A leucine set among glutamines and a glutamate, on a helix near the C terminus, was the most distinctive residue of the site on the target, a bacterial enoyl-CoA hydratase. Replacements were made in a 93-residue minibinder, and each variant was compared with the best design up to that point, called the reference. All structures and effects on binding came from computation, and none was measured.

Target sequence: MTDVLLTEWGAHDLLTLTLNRPERRNALDPELLTALAESLAADGERARVVILRGAGTEAFSAGYDLSRLTGTPADLEADRFIGEAVNALRQCPAPVIARLQGHCHGAGVELALNCDLRIASPTLRMSVPAISLGVVYRYQFVARLVQTCGIARTSDLLLAMHELDAERAYLWGLVTEVADDIEVRVEAAAQRLATSPREAVQGTKASLNLLERRAIAGEDLLQAQQLRAAAAASPERKEAVKRRQQSMSRRTKQ

Starting binder sequence: SNKEYAKLLDKYSKDQIVSTLAEIKKIIKNESIEKLADYVAKNRDDLSAEELVDAVMEKIPDKIKFKGKNIKPEQLLTILIFSLIDNGIKPKN

Computed backbone of the complex, before any changes:
């Protein structure tokens, strides 16, 4: 059995975590998201730096595995798995560098934005087309997008559903740099952090997390949950999920 | 379906559900939600997840207003599950 998440230790306690479902463009399913959360929790104290990447060169992650969606309340469980992985990325003491090649969509963007640094190749394609699936994203993800690129660009991503190339993602602040030799550049960034003073590095990440936690009022979160609940219950959402799964099934067979 | 909501809620202890409903009650100040929260708290030891879902569907009218929008009973179940998840509450299993 091939592990859905690969773990590799390097010099200076550098930890590399690889999303390993390349035949599915590294789509995020419950097993992969759980493995990621558990690995960050188990190894985050030892690691001085974490690299998060997708297997192969075709995708960092295509997003949540749409073949796992039913159009019913069972789909709410996806939120728990995604949320746990996101929390694990944020709570990991070590800085996390996302290495972004190829496709990065939906929940894949949510994972990437919850890494501390994002280094992309020119092949990057990024989108967050939730409304095409009848979904309102987790409010914490919407807030993270606004904090990263502002409300106007977030509106473009979520409502116009544009797919961004690497240059636009960089100009909008969604990635921290674009590099032709991404493996060399990510390694250099990781080595620089891994040899920097641990307490200062970890304290800086923790300080950024403190500021983010203060951004969402509880009443606003509940109102966002109401909006998400209305979308989840809609007949148009069920039809949208079915159409997307049929499209994916035809593509996979070819 | 009601069965799928029950499966999701069955992953949490009754104490976790009672606490989360108390938070929702404080924010959505509504008589039916108050009665539901009190009912669940009073009967927590005897109430199955299925009976909890049935109670929501029975005791919550089709239209409860929050922030200018209506909440249907099944949407309240979804809000409860999202609140459990967003509060970082781990399933009991």
């Amino acid at each position: 059995m091939t592990d859905v998440l690969l773990t590799e230790w390097g010099a200076h306690d550098l930890l590399t975590l690889t999303l390993n479902r390349p035949e599915r463009r590294n789509a995020l399913d419950p097993e992969l998201l759980t493995a990621l959360a558990e690995s960050l929790a188990a190894d985050g104290e030892r690691a001085r730096v974490v690299i998060l990447r997708g297997a192969g060169t075709e995708a960092f992650s295509a997003g949540y595995d749409l073949s796992r969606l039913t159009g019913t309340p069972a789909d709410l469980e996806a939120d728990r798995f995604i949320g746990e992985a996101v929390n694990a990325l944020r709570q990991c003491p070590a800085p996390v560098i996302a290495r972004l090649q190829g496709h990065c969509h939906g929940a894949g963007v949510e994972l990437a934005l919850n890494c501390d640094l994002r280094i992309a190749s020119p092949t990057l394609r990024m989108s967050v087309p939730a409304i095409s699936l009848g979904v309102v994203y987790r409010y914490q993800f919407v807030a993270r997008l606004v904090q990263t690129c502002g409300i106007a660009r977030t509106s473009d991503l979520l409502l116009a559903m544009h797919e961004l190339d690497a240059e636009r993602a960089y100009l909008w602040g969604l990635v921290t740099e674009v590099a032709d030799d991404i493996e060399v550049r990510v390694e250099a960034a990781a080595q620089r952090l891994a040899t920097s003073p641990r307490e200062a590095v970890q304290g800086t990440k923790a300080s950024l997390n403190l500021l983010e936690r203060r951004a969402i009022a509880g009443e606003d979160l509940l109102q966002a949950q109401q909006l998400r609940a209305a979308a989840a219950a809609s007949p148009e959402r069920k039809e949208a999920v079915k159409r997307r799964q049929q499209s994916m099934s035809r593509r996979t067979k070819q | 379906s009601n069965k799928e909501y029950a499966k999701l809620l069955d992953k949490y202890s009754k104490d976790q559900i009672v606490s989360t409903l108390a938070e929702i009650k404080k924010i959505i100040k509504n008589e039916s939600i108050e009665k539901l929260a009190d009912y669940v708290a009073k009967n927590r030891d005897d109430l199955s997840a299925e009976e909890l879902v049935d109670a929501v569907m029975e005791k919550i009218p089709d239209k409860i207003k929050f922030k200018g929008k209506n909440i249907k009973p099944e949407q309240l179940l979804t809000i409860l599950i999202f609140s459990l998840i967003d509060n970082g509450i781990k399933p009991k299993n």

In the starting model, that leucine, Leu222, lay against helix 2 of the binder and Phe66 of a binder loop. Binder helix 5 spanned the target helices bearing Leu76 and Gln225, while binder helix 1 met the target around Pro73 and Glu77.

The replacement D86V removed a helix 5 aspartate that hydrogen-bonded to the target's Gln140 and Gln225. Predicted binding was essentially unchanged, and the starting design remained the reference. The valine only grazed those glutamines and Leu221, and binder Ser83 lost its hydrogen bond to target Gln225. New packing of binder Ile89 against the target's Gly83, Glu84 and Asn87 may have offset these losses.

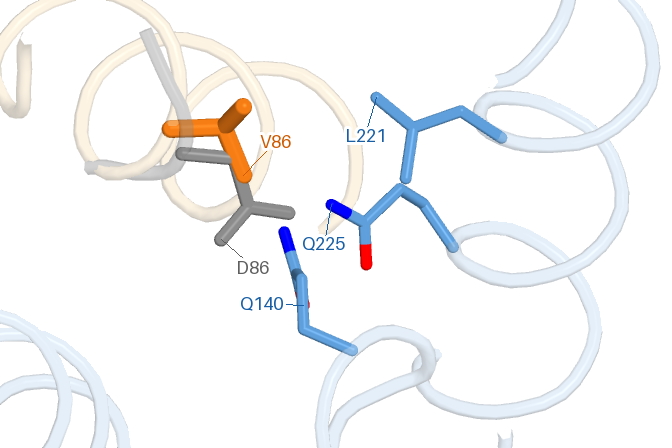
D86V is shown with the old side chain in gray, the new one in orange, and target residues Gln140, Leu221 and Gln225 in blue. The close-ups each come from a single predicted structure, whose polar contacts are dashed; the text goes by what most predictions agree on, which may be fewer bonds.

K67E reversed the charge of a loop lysine that rested on the target's Glu219 and Gln223 and formed a salt bridge with the former. Predicted affinity stayed about level, so the lysine was kept. The glutamate retained contact with Gln223 alone, which suggested that the salt bridge contributed little, as is common for charge pairs exposed to water.

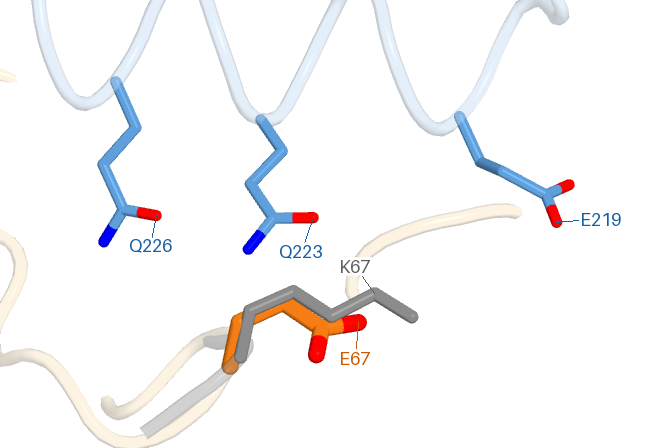
K67E is shown beside target residues Glu219, Gln223 and Gln226.

F82L+S83K altered neighbors on helix 5, where Phe82 lay against the target's Leu76, Asp79, Gln225 and Arg228, and Ser83 hydrogen-bonded to Gln225. The predicted effect was neutral, and the pair was not adopted. The leucine reached the same partners as the ring had, whereas the lysine merely brushed target Leu222 and Gln225. Binder Ile89 again gained contacts, with target Gly83 and Asn87, so opposing effects may have cancelled.

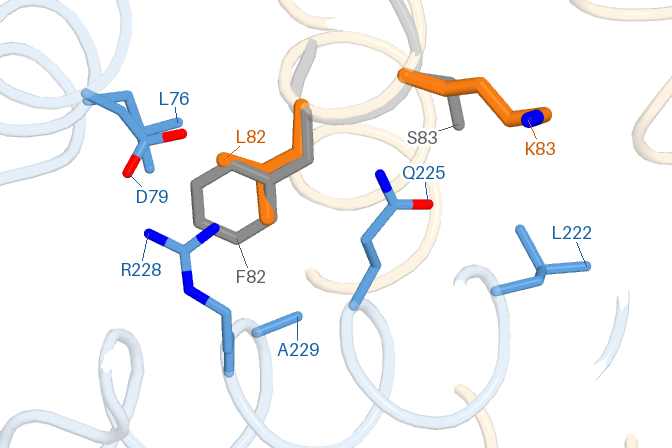
F82L+S83K is shown among target residues Leu76, Asp79, Leu222, Gln225, Arg228 and Ala229.

F82W enlarged the same binder ring, between the target's Leu76, Asp79, Gln225 and Arg228. There was no clear predicted gain or loss, and the reference stood. The tryptophan kept those contacts, reached target Ala229, and hydrogen-bonded to Asp79 and the backbone of Leu76. However, binder Asp86 now lay near the like charge of target Asp79, a possible counterweight to the added bonds.

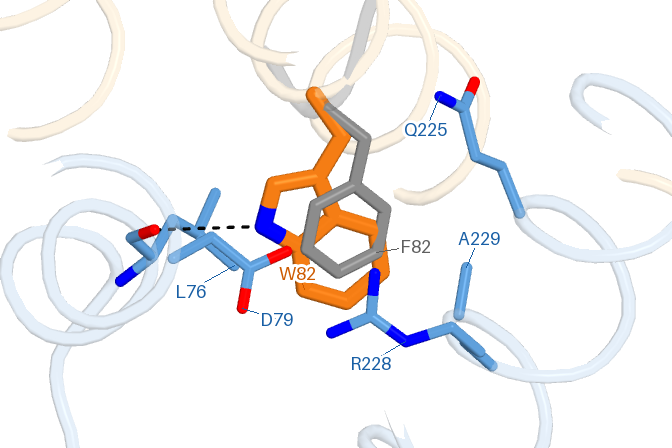
F82W is shown with target residues Leu76, Asp79, Gln225, Arg228 and Ala229.

Q75W+I81Y placed aromatic residues on helix 5, where the glutamine had touched target Ala229 and the isoleucine target Leu76. Predicted binding was stronger, and this variant became the reference. Trp75 covered the target's Ala229 and Ala230, Tyr81 reached its Leu76 and Glu77, and binder Asp86 gained contact with target Leu221. Alanines leave a shallow, nonpolar surface that a broad ring could plausibly cover well, although this variant did not separate the contributions of its replacements.

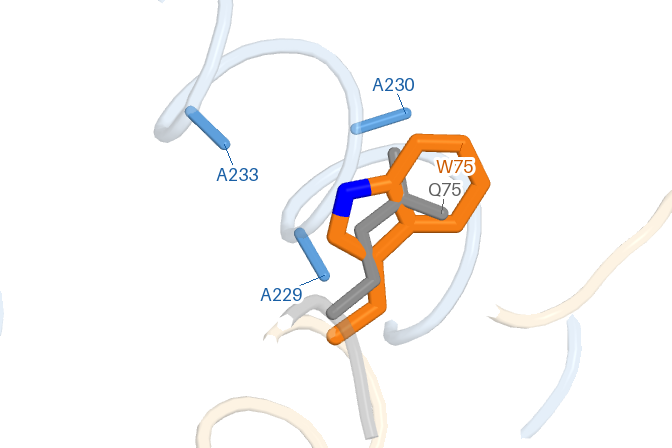
Q75W is shown next to target residues Ala229, Ala230 and Ala233.

F66P replaced the loop phenylalanine that lay across the target's Leu222, Gln223 and Gln226 and hydrogen-bonded to Gln226 through its backbone. The predicted loss was large, and the variant was discarded. It could not be placed reliably on the target, so its contacts were unknown. Proline lacks both the aromatic ring and a backbone amide hydrogen, and it restricts loop shape; any of these could have been responsible.

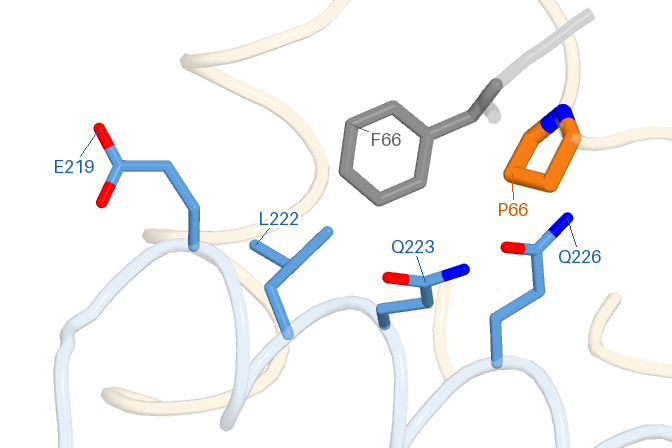
F66P is laid onto the reference pose, with target residues Glu219, Leu222, Gln223 and Gln226.

S83A removed the helix 5 hydroxyl that hydrogen-bonded to target Gln225. Predicted affinity was lower, and the serine stayed. The alanine made only marginal contact with Gln225. Loss of the bond was a possible cause but an incomplete explanation, because the same bond had disappeared without net cost in D86V and F82L+S83K. Those variants, made on the earlier reference, had gained packing through binder Ile89, which this one did not.

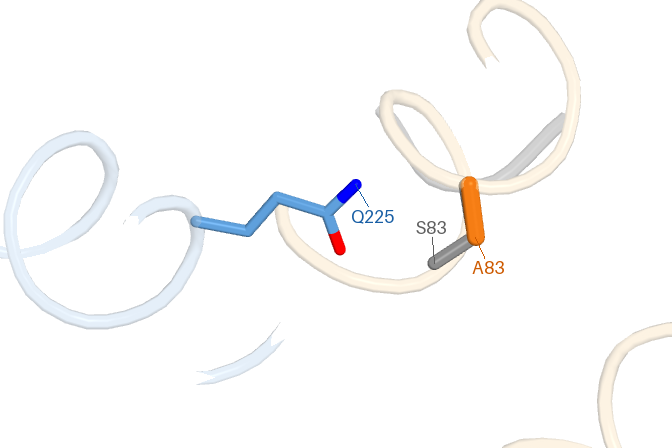
S83A is shown opposite target residue Gln225.

N70K+Y81E changed a loop asparagine in glancing contact with target Gln226, together with the tyrosine lying on target Leu76 and Glu77. The variant underperformed the reference in silico by a wide margin and was dropped. No dependable bound arrangement emerged. A glutamate at binder position 81 might have covered Leu76 poorly and been repelled by Glu77, but an effect of the loop replacement could not be excluded.

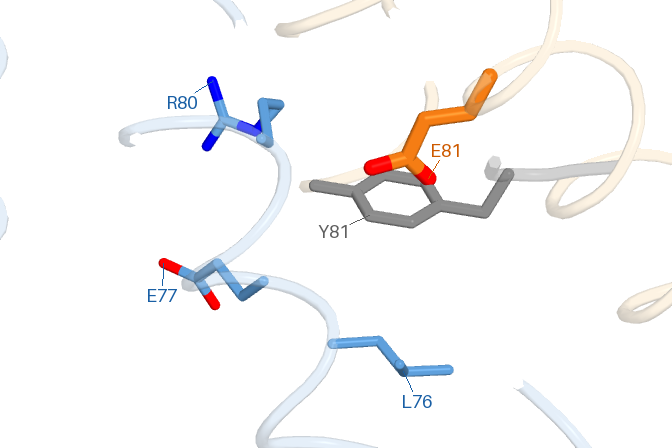
Y81E is shown with target residues Leu76, Glu77 and Arg80.

In L8M+K69F, the original helix 1 leucine touched the target's Leu76 and Glu77, while the loop lysine touched its Leu227 and made a backbone hydrogen bond to its Gln226. The predicted effect was negative, and neither replacement was retained. The methionine added target Pro73 to the existing contacts, and the phenylalanine reproduced those of the lysine. Binder Tyr81 shifted from target Glu77 to Arg80, and binder Asp86 left target Leu221. These mixed changes did not clearly explain the result.

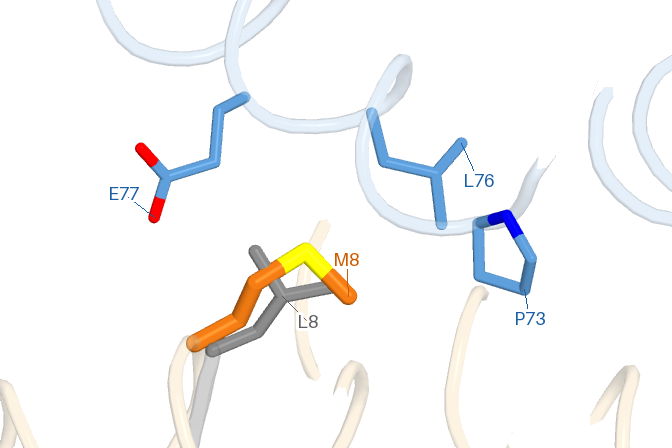
L8M is shown alongside target residues Pro73, Leu76 and Glu77.

I79M exchanged a helix 5 isoleucine that sat against the target's Leu222, Gln225 and Gln226. This produced a predicted gain and was carried into the reference. The methionine had the same partners, so no new contact accounted for the difference. Its flexible, unbranched side chain may have fitted more closely among them, and methionine is also generally well suited to a helix.

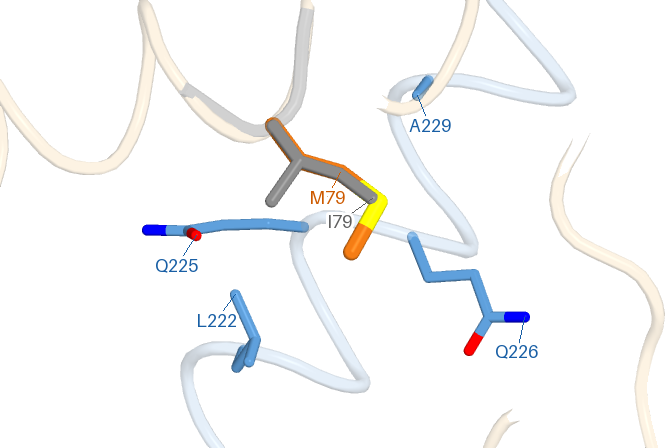
I79M is shown among target residues Leu222, Gln225, Gln226 and Ala229.

T78V+D86N changed polarity on helix 5 with little change in size. The threonine had contacted target Leu76 and Ala229, and the aspartate had touched target Leu221 while hydrogen-bonding to Gln140 and Gln225. Predicted binding was weaker, leaving the reference as it was. The valine kept the threonine's partners, but the asparagine held only the bond to Gln140. A backbone hydrogen bond from binder Asn70 to target Gln226 was also lost. Since D86V had been tolerated, the threonine replacement was a reasonable suspect, though it was not tested alone.

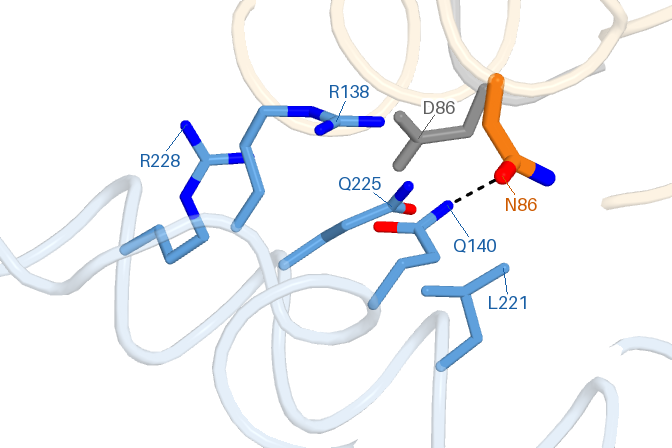
D86N is shown with target residues Arg138, Gln140, Leu221, Gln225 and Arg228.

I24F+I85R replaced a helix 2 isoleucine touching target Leu222 and a helix 5 isoleucine touching target Asp79 and Arg80. Predicted affinity was much lower, and the pair was rejected. The phenylalanine still met Leu222. The arginine formed a salt bridge with Asp79 but also approached the target's Arg138 and Arg228, and binder Asp86 lost its hydrogen bond to target Gln140. Repulsion among the arginines may have outweighed the salt bridge, although the added bulk on helix 2 could also have mattered.

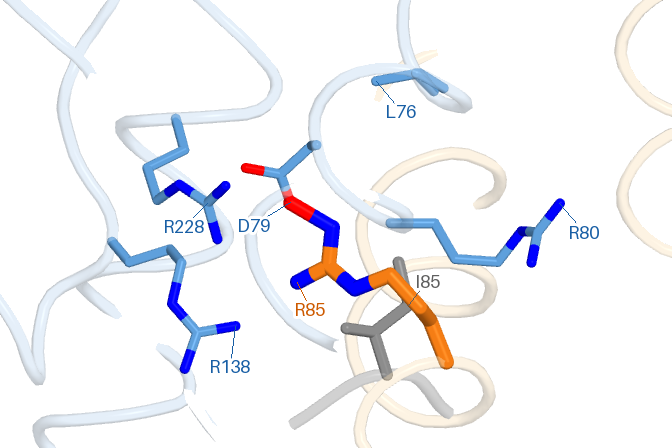
I85R is shown amid target residues Leu76, Asp79, Arg80, Arg138 and Arg228.

I85V shortened that same helix 5 isoleucine beside the target's Asp79 and Arg80. The variant performed about as well as the reference in silico and did not displace it. The valine stayed on Arg80 but no longer reached Asp79, suggesting that this part of the packing was dispensable when the side chain remained small and uncharged.

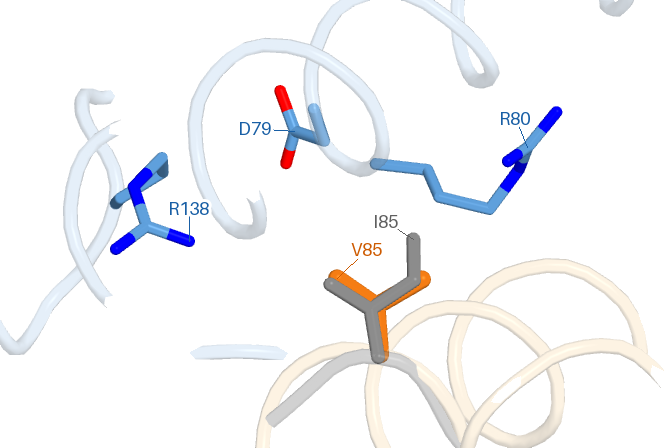
I85V is shown near target residues Asp79, Arg80 and Arg138.

W75M substituted a flexible chain for the binder ring covering target Ala229 and Ala230. A predicted loss followed, and the tryptophan was retained. The methionine touched only Ala230, while binder Ile71 and Met79 lost contact with target Gln226 and Gln225, respectively. This single replacement supported the inference that a broad ring suited the alanine patch and that Trp75 had contributed to the predicted gain of Q75W+I81Y.

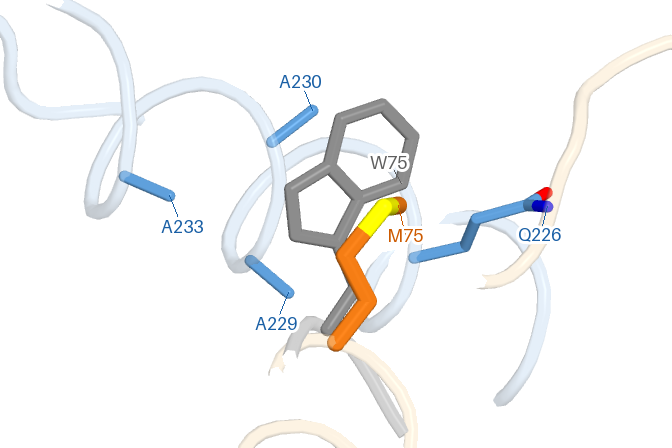
W75M is shown with target residues Gln226, Ala229, Ala230 and Ala233.

T78N put an amide in place of the helix 5 threonine lying between target Leu76 and Ala229. Predicted binding was far weaker, and the threonine remained. The asparagine kept both partners and even hydrogen-bonded to the backbone of Ala229. Elsewhere, however, binder Asn70 and Ile71 lost their interactions with target Gln226, and binder Asp86 its bond to target Gln140. Threonine's particular combination of shape and hydroxyl may have helped seat the helix, which would also fit the result for T78V+D86N.

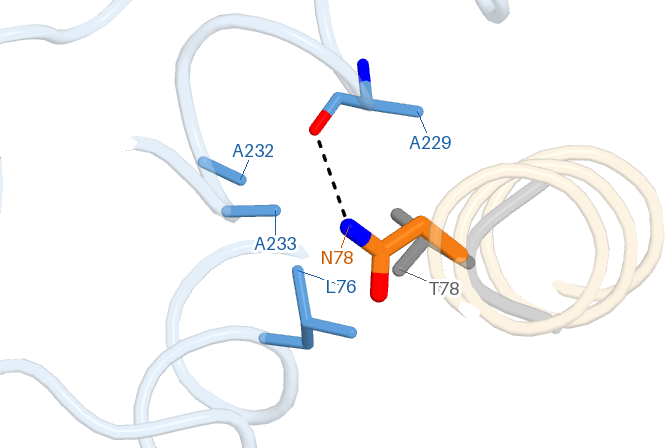
T78N is shown beside target residues Leu76, Ala229, Ala232 and Ala233.

K11W replaced a helix 1 lysine that, in the reference, rested against target Glu77. The variant outperformed the reference in silico and took its place. The tryptophan extended across the target's Glu77, Arg80 and Phe81. Binder Tyr81 gained a hydrogen bond to the backbone of target Leu76, and binder Pro91 reached target Glu84, while binder Leu8 and Tyr81 left Glu77. The indole probably helped by covering the phenylalanine and the nonpolar portions of the charged side chains.

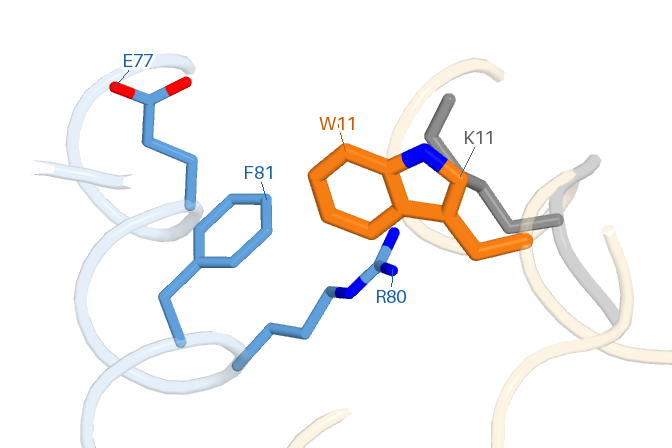
K11W is shown with target residues Glu77, Arg80 and Phe81.

The best design overall carried K11W+Q75W+I79M+I81Y. Its predicted binding was much stronger than that of the starting design, and its interface was modelled with confidence.

Final binder sequence: SNKEYAKLLDWYSKDQIVSTLAEIKKIIKNESIEKLADYVAKNRDDLSAEELVDAVMEKIPDKIKFKGKNIKPEWLLTMLYFSLIDNGIKPKN

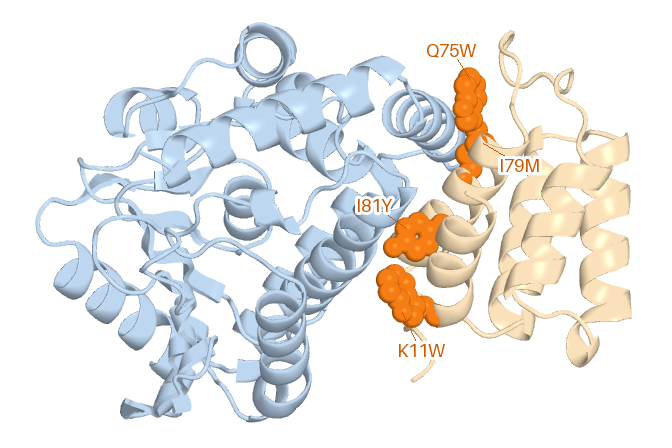
The whole final complex is shown with the target in pale blue, the binder in pale orange, and the side chains that differ from the start as orange spheres.

Taken together, the predictions favored broad, largely nonpolar coverage of the target's helices. On the binder, this meant tryptophan at position 11 over target Arg80 and Phe81, tryptophan at 75 over Ala229 and Ala230, and methionine at 79 against Leu222, Gln225 and Gln226. They also favored keeping binder Phe66 on target Leu222, Thr78 beside Ala229, and Ser83 within hydrogen-bonding reach of Gln225. Binder Tyr81 on target Leu76 belonged to the best design, although its own contribution was never isolated. Binder positions 67, 82, 85 and 86 each tolerated some change, even though Asp86 formed salt bridges with target Arg138 and Arg228 in the final model.

The predictions disfavored proline at binder position 66, asparagine at 78, alanine at 83 and methionine at 75. With less certainty, because each came paired with another replacement, they also argued against a negative charge at 81 near target Glu77 and a positive charge at 85 near target Arg138 and Arg228. An added hydrogen bond or salt bridge was not in itself enough to raise predicted affinity.